# A Helical Minibinder Against an Archaeal Universal Stress Protein

The starting design was a 71-residue minibinder that lay against a largely helical surface of its target, an archaeal nucleotide-binding universal stress protein of the UspA family.

Target sequence: MYDTVLFPTDGSETATEAAVHAIDLADRHDAGIHVLYVVDHERVSRMAPKLGTDHIKETLQEEGETATSEIADRAAAAGLETTTAIREGAPADVISDYTDTVAADAIVMGTNGRTGMDRLLLGSVAERVIQTTDVPVTTVKSPADE

Starting binder sequence: SIEKFKEDAKKFEDPEFRKKFIDLLEYIEENPDNLEPMLDDLETIGKFSKDPDIRILGRLAYYFIEEKRAQ

Structure prediction before any mutation:
Amino acid sequence: MYDTVLFPTDGSETATEAAVHAIDLADRHDAGIHVLYVVDHERVSRMAPKLGTDHIKETLQEEGETATSEIADRAAAAGLETTTAIREGAPADVISDYTDTVAADAIVMGTNGRTGMDRLLLGSVAERVIQTTDVPVTTVKSPADE
Amino acid sequence: SIEKFKEDAKKFEDPEFRKKFIDLLEYIEENPDNLEPMLDDLETIGKFSKDPDIRILGRLAYYFIEEKRAQ
């Protein structure tokens, strides 16, 4: 029985498609859902020397706002109490800290990272979250074209 | 070729931005083993940056990497 489900998104369309599983889980438990995007400091550090830290952070924040709003709109349409958040840092650490801060009872996250190579393996962020959190973690695939 | 893409730098009015673009192209040439994460970042930049010159830079650099990888 869950009261608060956390769904971290990396901003990809694959993660948005996978959000249906988090919404379904929260709905079945009459739980609220938190949709979290992390401005990944590794992505910032790759591009900041060329384009400036502020430009890169602003760009990633726009990605996060677009992705979290799309998922939140679907969750709200399903009748769920919905919260969105954007944070900065190392994704697994931020996800674990956010889980504690909002007292989330469960985490649902996609198996895939942003690149195609992660589709064959559990992503490194998900693996680390599973190792470091005290709450159940459900890993999900996006609905595949069948 | 990088020379063709360096000519595209003339499309940007800001001289500091032209330099940033050329520096990025040279960085890509020098770091062929890091291209996949950079493609992802450049796609995000081309889609979501509020600065139209940065969006164009992201798209051009993306195409530069794709052209380089096709060879």

Every structure and binding outcome here is a prediction drawn from a modeled interface, and none was measured.

Helix 3 of the binder supplied most of the interface. Its D40 formed salt bridges with target R43 and R114, and its D41 with target R43 and R46, while its P37 rested against that same R46. Farther along, binder T44 hydrogen-bonded to target R43, E63 and R114, binder I45 nestled among target M47, L51 and I56, and binder F48 covered target E62, E63 and T66. On the flanks, binder L24 and Y27 in helix 2 met target K50, the binder's own K50 paired with target E62, and binder I54 and L57 in helix 4 touched target H55 and L51, respectively.

Each variant was built on and compared with the current lead, the best design up to that point.

## Helix 3 and its flanks

When D41Y+K50Y was applied to the binder, predicted binding went down sharply. The variant could not be placed on the target with confidence, so its contacts were unknown. Binder D41 had paired with target R43 and R46, and binder K50 with target E62. Neutral tyrosines cannot form those salt bridges, a plausible cause of the loss, although the two mutations were not separated.

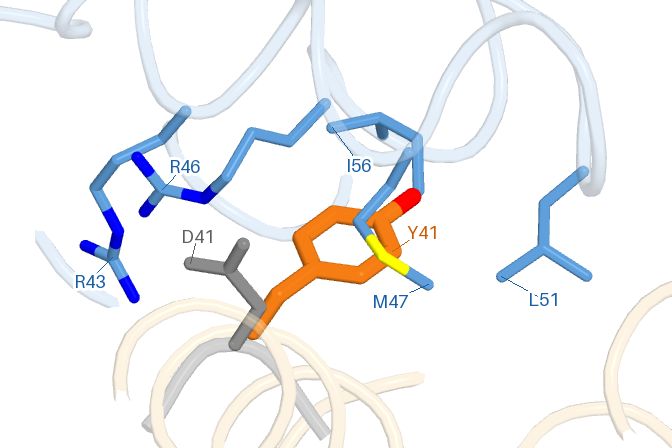
D41Y, overlaid on the earlier pose near target R43, R46 and M47, with the old side chain gray, the new one orange and target residues blue. Each close-up shows one of several predicted models, with close polar atoms joined by dashes; some don't hold up in repeat predictions, and the text doesn't count them.

Evaluating L42F+T44W suggested much poorer binding to the target. Binder F42 reached target M47 and L51, and W44 lay against target M47, T59, L60 and E63. However, position 44 kept its hydrogen bond only to E63, and binder D40 lost its salt bridges to target R43 and R114. The added packing apparently could not make up for a disrupted polar network.

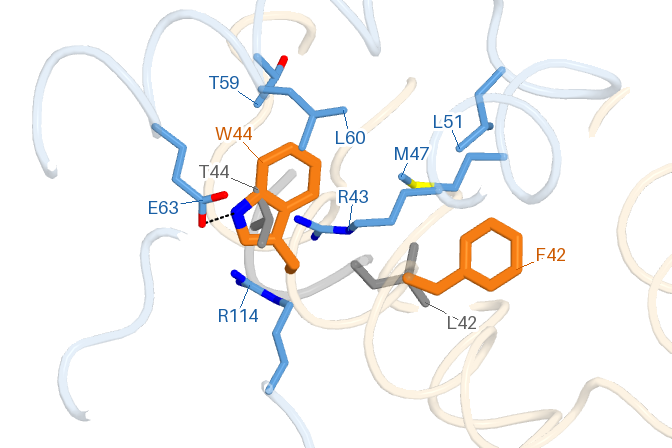
L42F+T44W among target R43, M47, L51, E63 and R114.

With D23W, the binder's modeled hold on the target loosened. The aspartate in helix 2 had made no lasting contact, whereas the tryptophan leaned on target K50. That new contact did not explain the decline, though removing a negative charge near a lysine may have contributed.

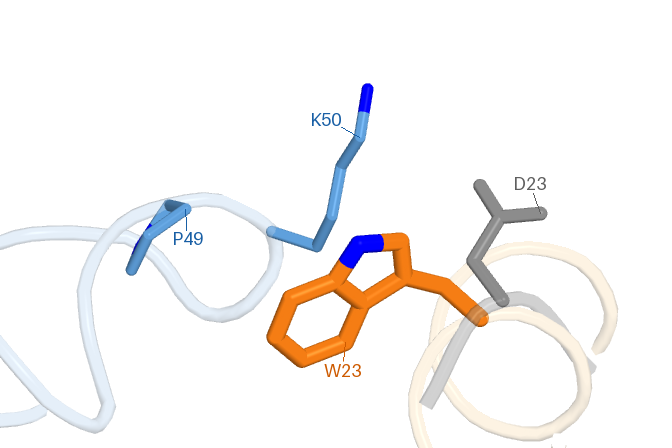
D23W beside target P49 and K50.

Swapping in K20M+P37L was predicted to give a stronger binder. In helix 2, binder K20 had only grazed target K50 and L51, while methionine settled against L51. In helix 3, binder L37 kept the proline's contact with target R46. Less charge repulsion near target K50 or a better fit along the arginine could have been responsible. Both mutations were carried into the current lead.

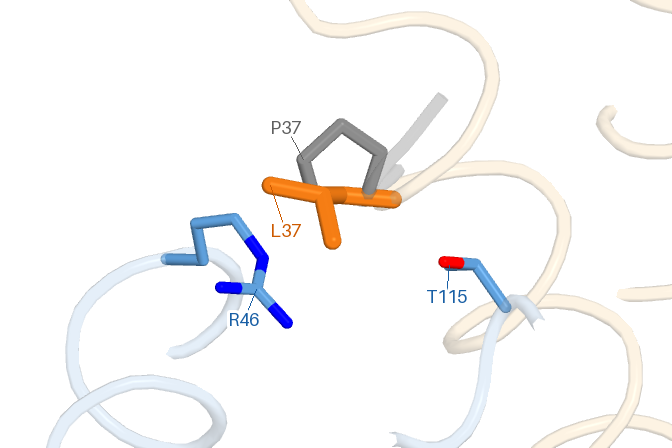
P37L near target R46 and T115.

With L37F+K68L, the computed affinity for the target fell. Binder F37 still met target R46 and also reached T115, while position 68 in helix 4 stayed clear of the target. The ring may have fitted less well than leucine, or losing the lysine may have mattered indirectly; the contacts did not distinguish these possibilities.

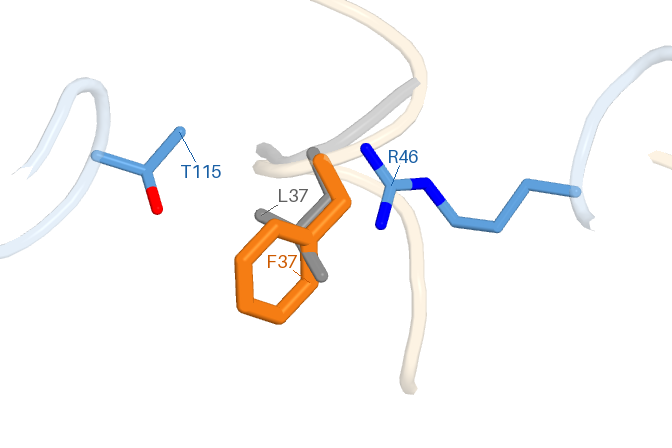
L37F alongside target R46 and T115.

## The central face and its surroundings

Applying T44W+F48H sent predicted binding steeply down, and no reliable bound arrangement emerged. Binder T44 had linked target R43, E63 and R114, and binder F48 had covered target E62, E63 and T66. Tryptophan at position 44 had now appeared in two severely weakened variants, suggesting that this site suited a small hydroxyl-bearing residue, although histidine could have shared the blame.

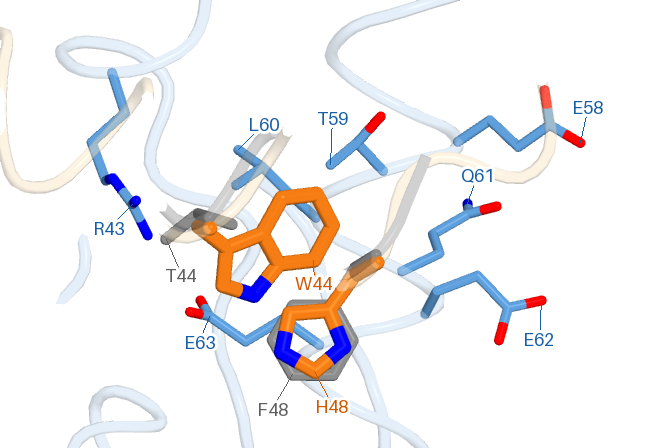
T44W+F48H, overlaid on the earlier pose near target R43, T59, E62 and E63.

Modeling F48N pointed to far poorer binding. Near the end of binder helix 3, phenylalanine had spanned target E62, E63 and T66, but asparagine reached only E63. Glutamate and threonine offer nonpolar carbon surfaces as well as polar groups, and a broad ring probably covered these better than a short amide could.

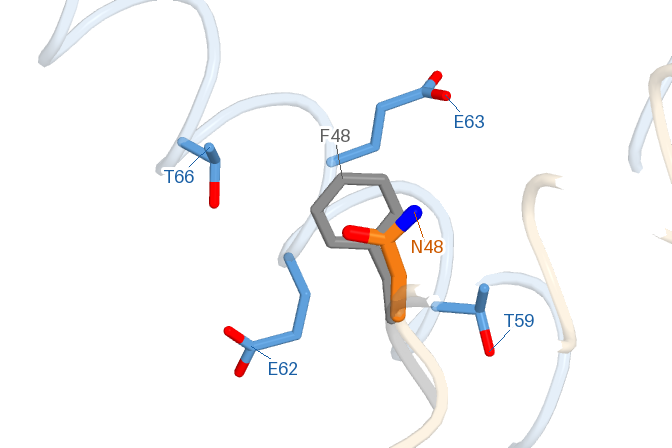
F48N facing target E62, E63 and T66.

With M20W, the predicted hold on the target slackened. Tryptophan preserved the contact from helix 2 to target L51, but packing was lost between binder I45 and target I56, binder K50 and target E62, and binder L57 and target L51. The rigid indole seemed to shift the binder where flexible methionine had been accommodated.

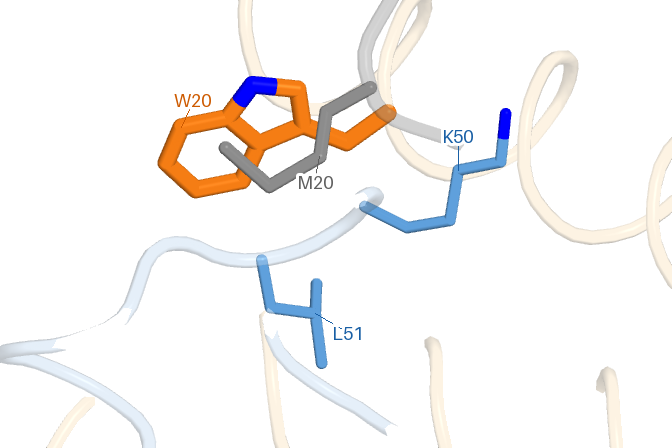
M20W next to target K50 and L51.

Substituting D41W left a much weaker binder in the prediction. Tryptophan lay against target R46 and M47 but gave up the aspartate's salt bridges to target R43 and R46. Binder D40 also stopped packing against target R114, and binder I45 against target I56. This single mutation supported the inference that position 41 needed a compact acid to complement the arginines.

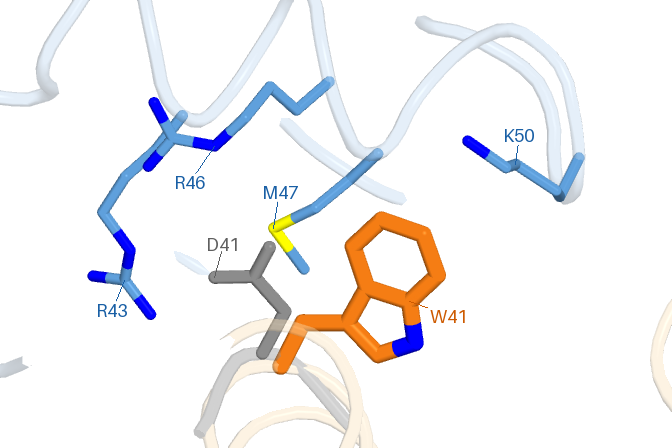
D41W among target R43, R46 and M47.

With L39R, the modeled affinity rose. Neither leucine nor arginine at this helix 3 position made steady contact with the target, but neighboring binder M38 now rested against target R46. The benefit was presumably indirect, perhaps because a charged side chain suited a position outside the interface and subtly adjusted the helix. L39R joined K20M+P37L in the current lead.

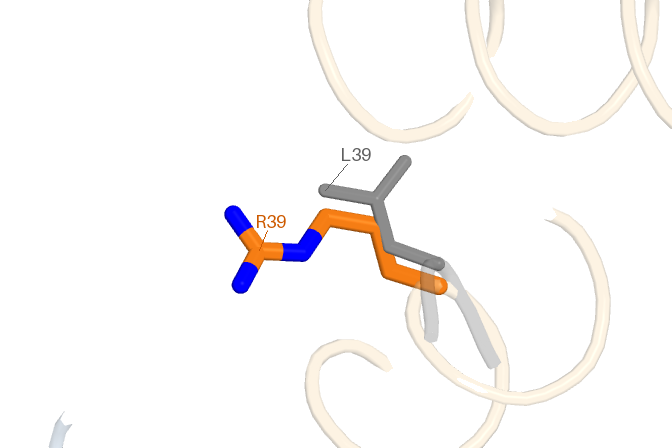
L39R, with no target residue close enough to be drawn.

When Y27R+T44K was applied, expected binding dropped steeply, and the model found no dependable placement. In the current lead, binder Y27 lay against target K50 and hydrogen-bonded to the backbone of target R46, while binder T44 bonded to target R43, E63 and R114. Both mutations put positive charge at sites facing basic residues, making repulsion a reasonable explanation.

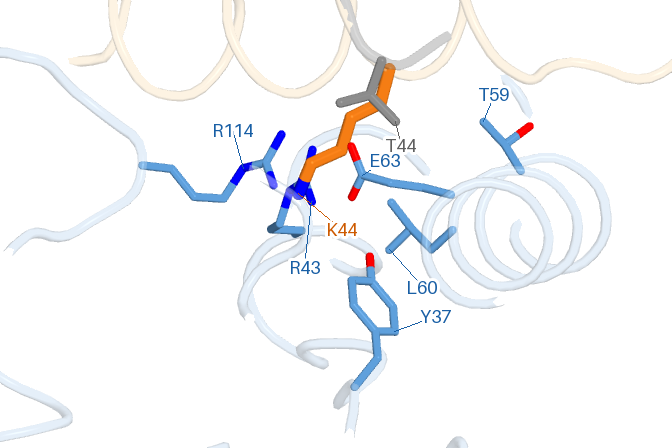
T44K, overlaid on the earlier pose near target R43, E63 and R114.

Evaluating T44Y+S49Y suggested far poorer binding, with a bound geometry too uncertain to interpret. Binder S49, in the loop after helix 3, had only brushed target T59, whereas T44 sat within the polar network. Tyrosine retains a hydroxyl but holds it much farther from the backbone than threonine does. Crowding by either ring could have prevented the original fit.

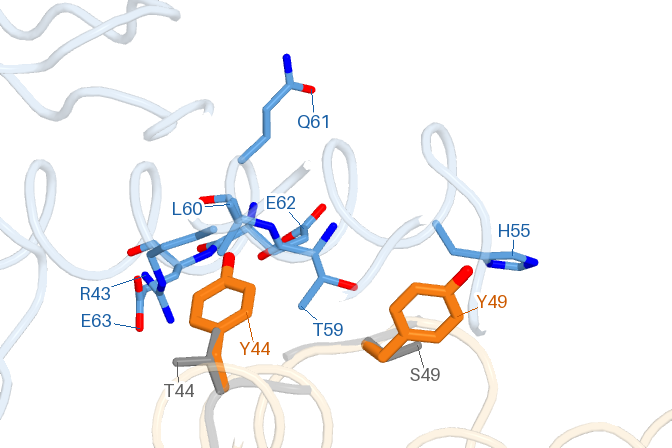
T44Y+S49Y, overlaid on the earlier pose near target R43, H55, T59 and E63.

## The patch around target R46, M47 and K50

With L42Y, the binder's computed grip loosened. Binder L42 packed against target M47 in the current lead, but tyrosine merely skimmed target M47, K50 and L51. Although binder I45 gained contact with target T59, binder M20 left target L51, and both the binder's Y27 hydrogen bond and its M38 contact with target R46 disappeared. The larger, more polar side chain apparently unsettled its neighbors.

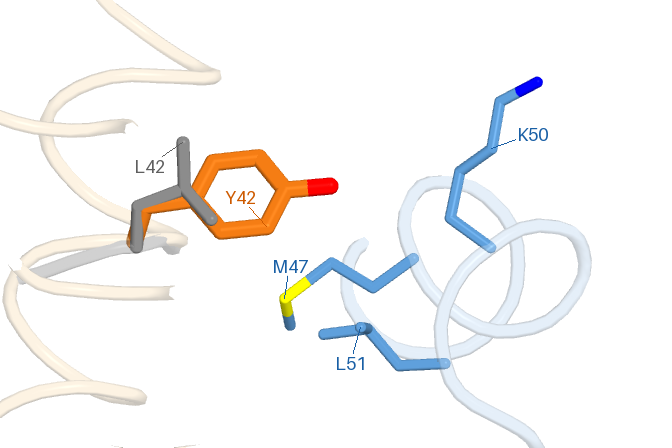
L42Y near target M47, K50 and L51.

Swapping in Y27W gave a weaker predicted binder. From helix 2, tryptophan spread across target R46, M47 and K50, but it lacked the tyrosine's hydrogen bond to the R46 backbone. Binder M38 also parted from target R46, and binder K50 lost its salt bridge to target E62. A well-placed hydroxyl seemed more valuable here than extra aromatic surface.

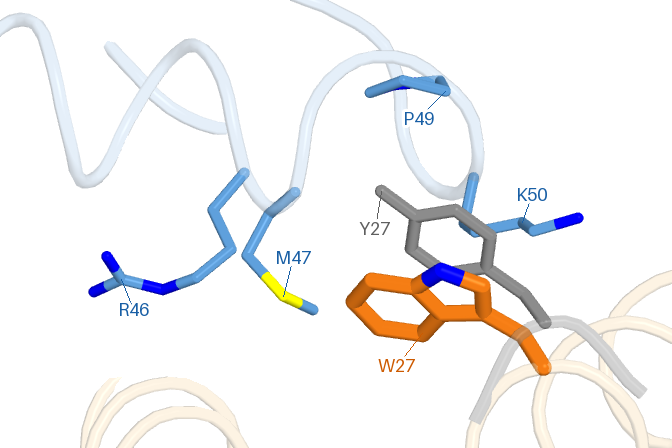
Y27W beside target R46, M47, P49 and K50.

With M20F+N34W, predicted affinity fell sharply. Binder F20 met target K50 as well as L51, while loop residue W34 lost the asparagine's faint contact with target R46. Binder S49 and I54 gained interactions with target H55, and I54 also with target L51, but binder L24 and Y27 came away from target K50, and Y27 lost its backbone hydrogen bond. The binder appeared to have shifted toward helix 4 at the expense of these helix 2 contacts.

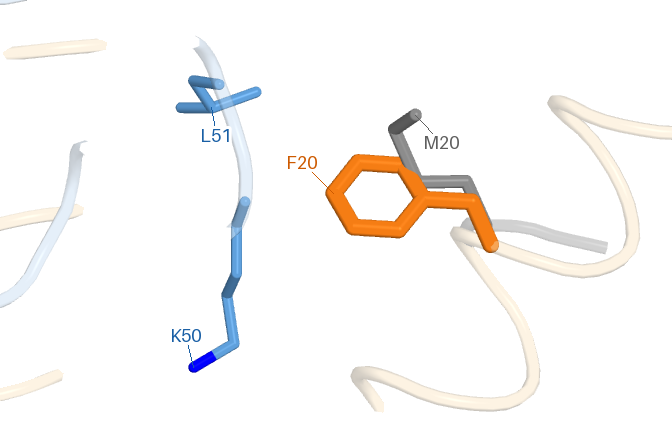
M20F near target K50 and L51, with the old binder overlaid on the new pose.

When M38F+E43K was applied, predicted binding went up. Binder F38 extended the methionine's contact with target R46 to include M47, although binder M20 no longer packed against target L51, nor binder L42 against target M47. Binder position 43 had no stable target partner before or after. The ring's wider coverage offered a plausible explanation, but an indirect effect of the charge reversal could not be excluded. Both helix 3 mutations entered the current lead.

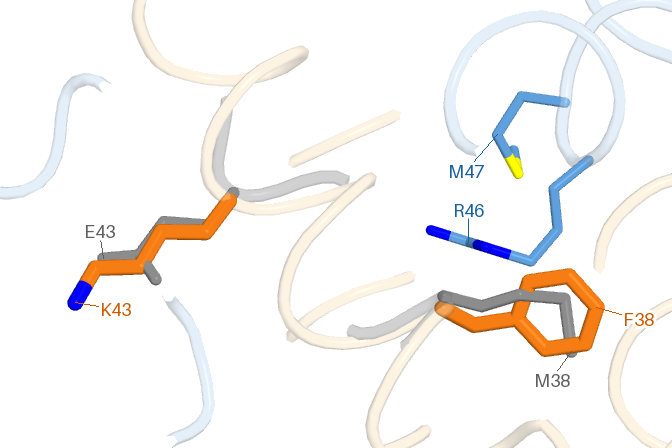
M38F+E43K with target R46 and M47.

## Helix 4 and the edges of the interface

Modeling R69L suggested essentially unchanged binding. This helix 4 position stayed out of the interface with either side chain. Packing returned between binder M20 and target L51 and between binder L42 and target M47, yet brought no clear advantage, and the mutation was not retained.

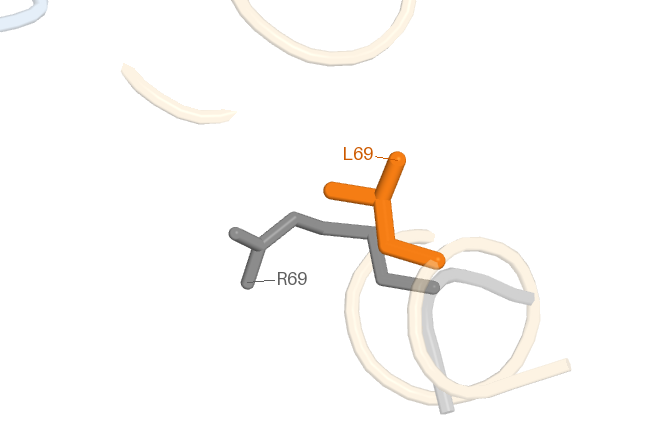
R69L, with no target residue near enough to appear.

With L37D+F48H, the modeled hold on the target weakened. Binder D37 added a salt bridge to target R46, H48 kept the phenylalanine's contacts with target E62, E63 and T66, and binder M20 and L57 both gained contact with target L51. The contacts therefore did not account for the decline. One possibility was the cost of stripping water from more polar side chains at either end of the helix 3 binding face.

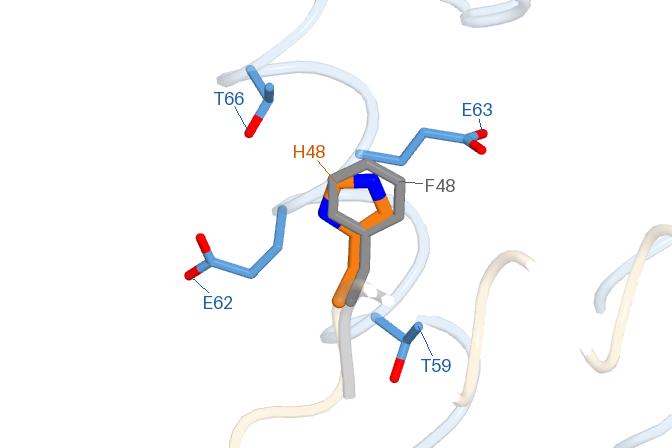
F48H facing target T59, E62, E63 and T66.

## The interface as a whole

The best design combined K20M+P37L+M38F+L39R+E43K. It was predicted to bind far better than the starting design, and its interface was modeled with confidence.

Final binder sequence: SIEKFKEDAKKFEDPEFRKMFIDLLEYIEENPDNLELFRDDLKTIGKFSKDPDIRILGRLAYYFIEEKRAQ

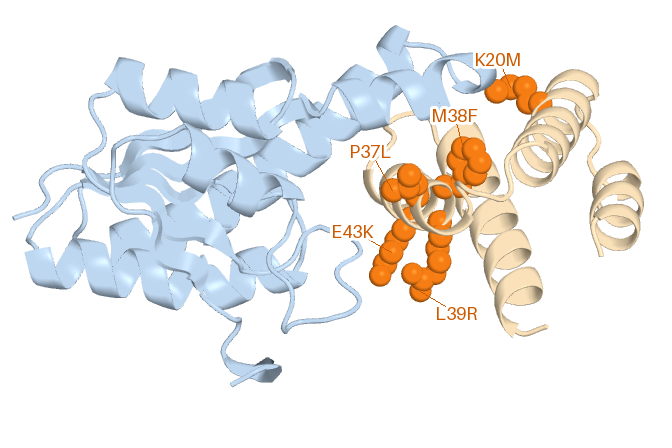
The final complex, with the target pale blue, the binder pale orange and side chains that differ from the start as orange spheres.

The predictions favored a binder whose helix 3 met the target's arginines with compact polar residues: acids at positions 40 and 41 facing target R43, R46 and R114, and threonine at 44 linking target R43, E63 and R114. Every variant that replaced D41 or T44 fared much worse, though T44 was never changed alone. Around this center, they favored nonpolar packing, with binder F48 across target E62, E63 and T66, binder L37 against target R46, and binder F38 against target R46 and M47. Tyrosine was preferred at binder position 27, where it could bond to the target backbone. Binder L24, D40 and I45 remained in the interface but were never varied, and binder K50 kept its pairing with target E62. Away from the contact face, arginine was favored over leucine at position 39.

The predictions argued against a small polar residue at binder position 48, against variants with bulky or positive side chains at 44, and against those with added aromatic bulk at 20, 23, 27, 37, 41 or 42. Larger rings often touched more of the target while predicted binding fell, and the variant that improved with a new ring also kept the central acids and threonine engaged.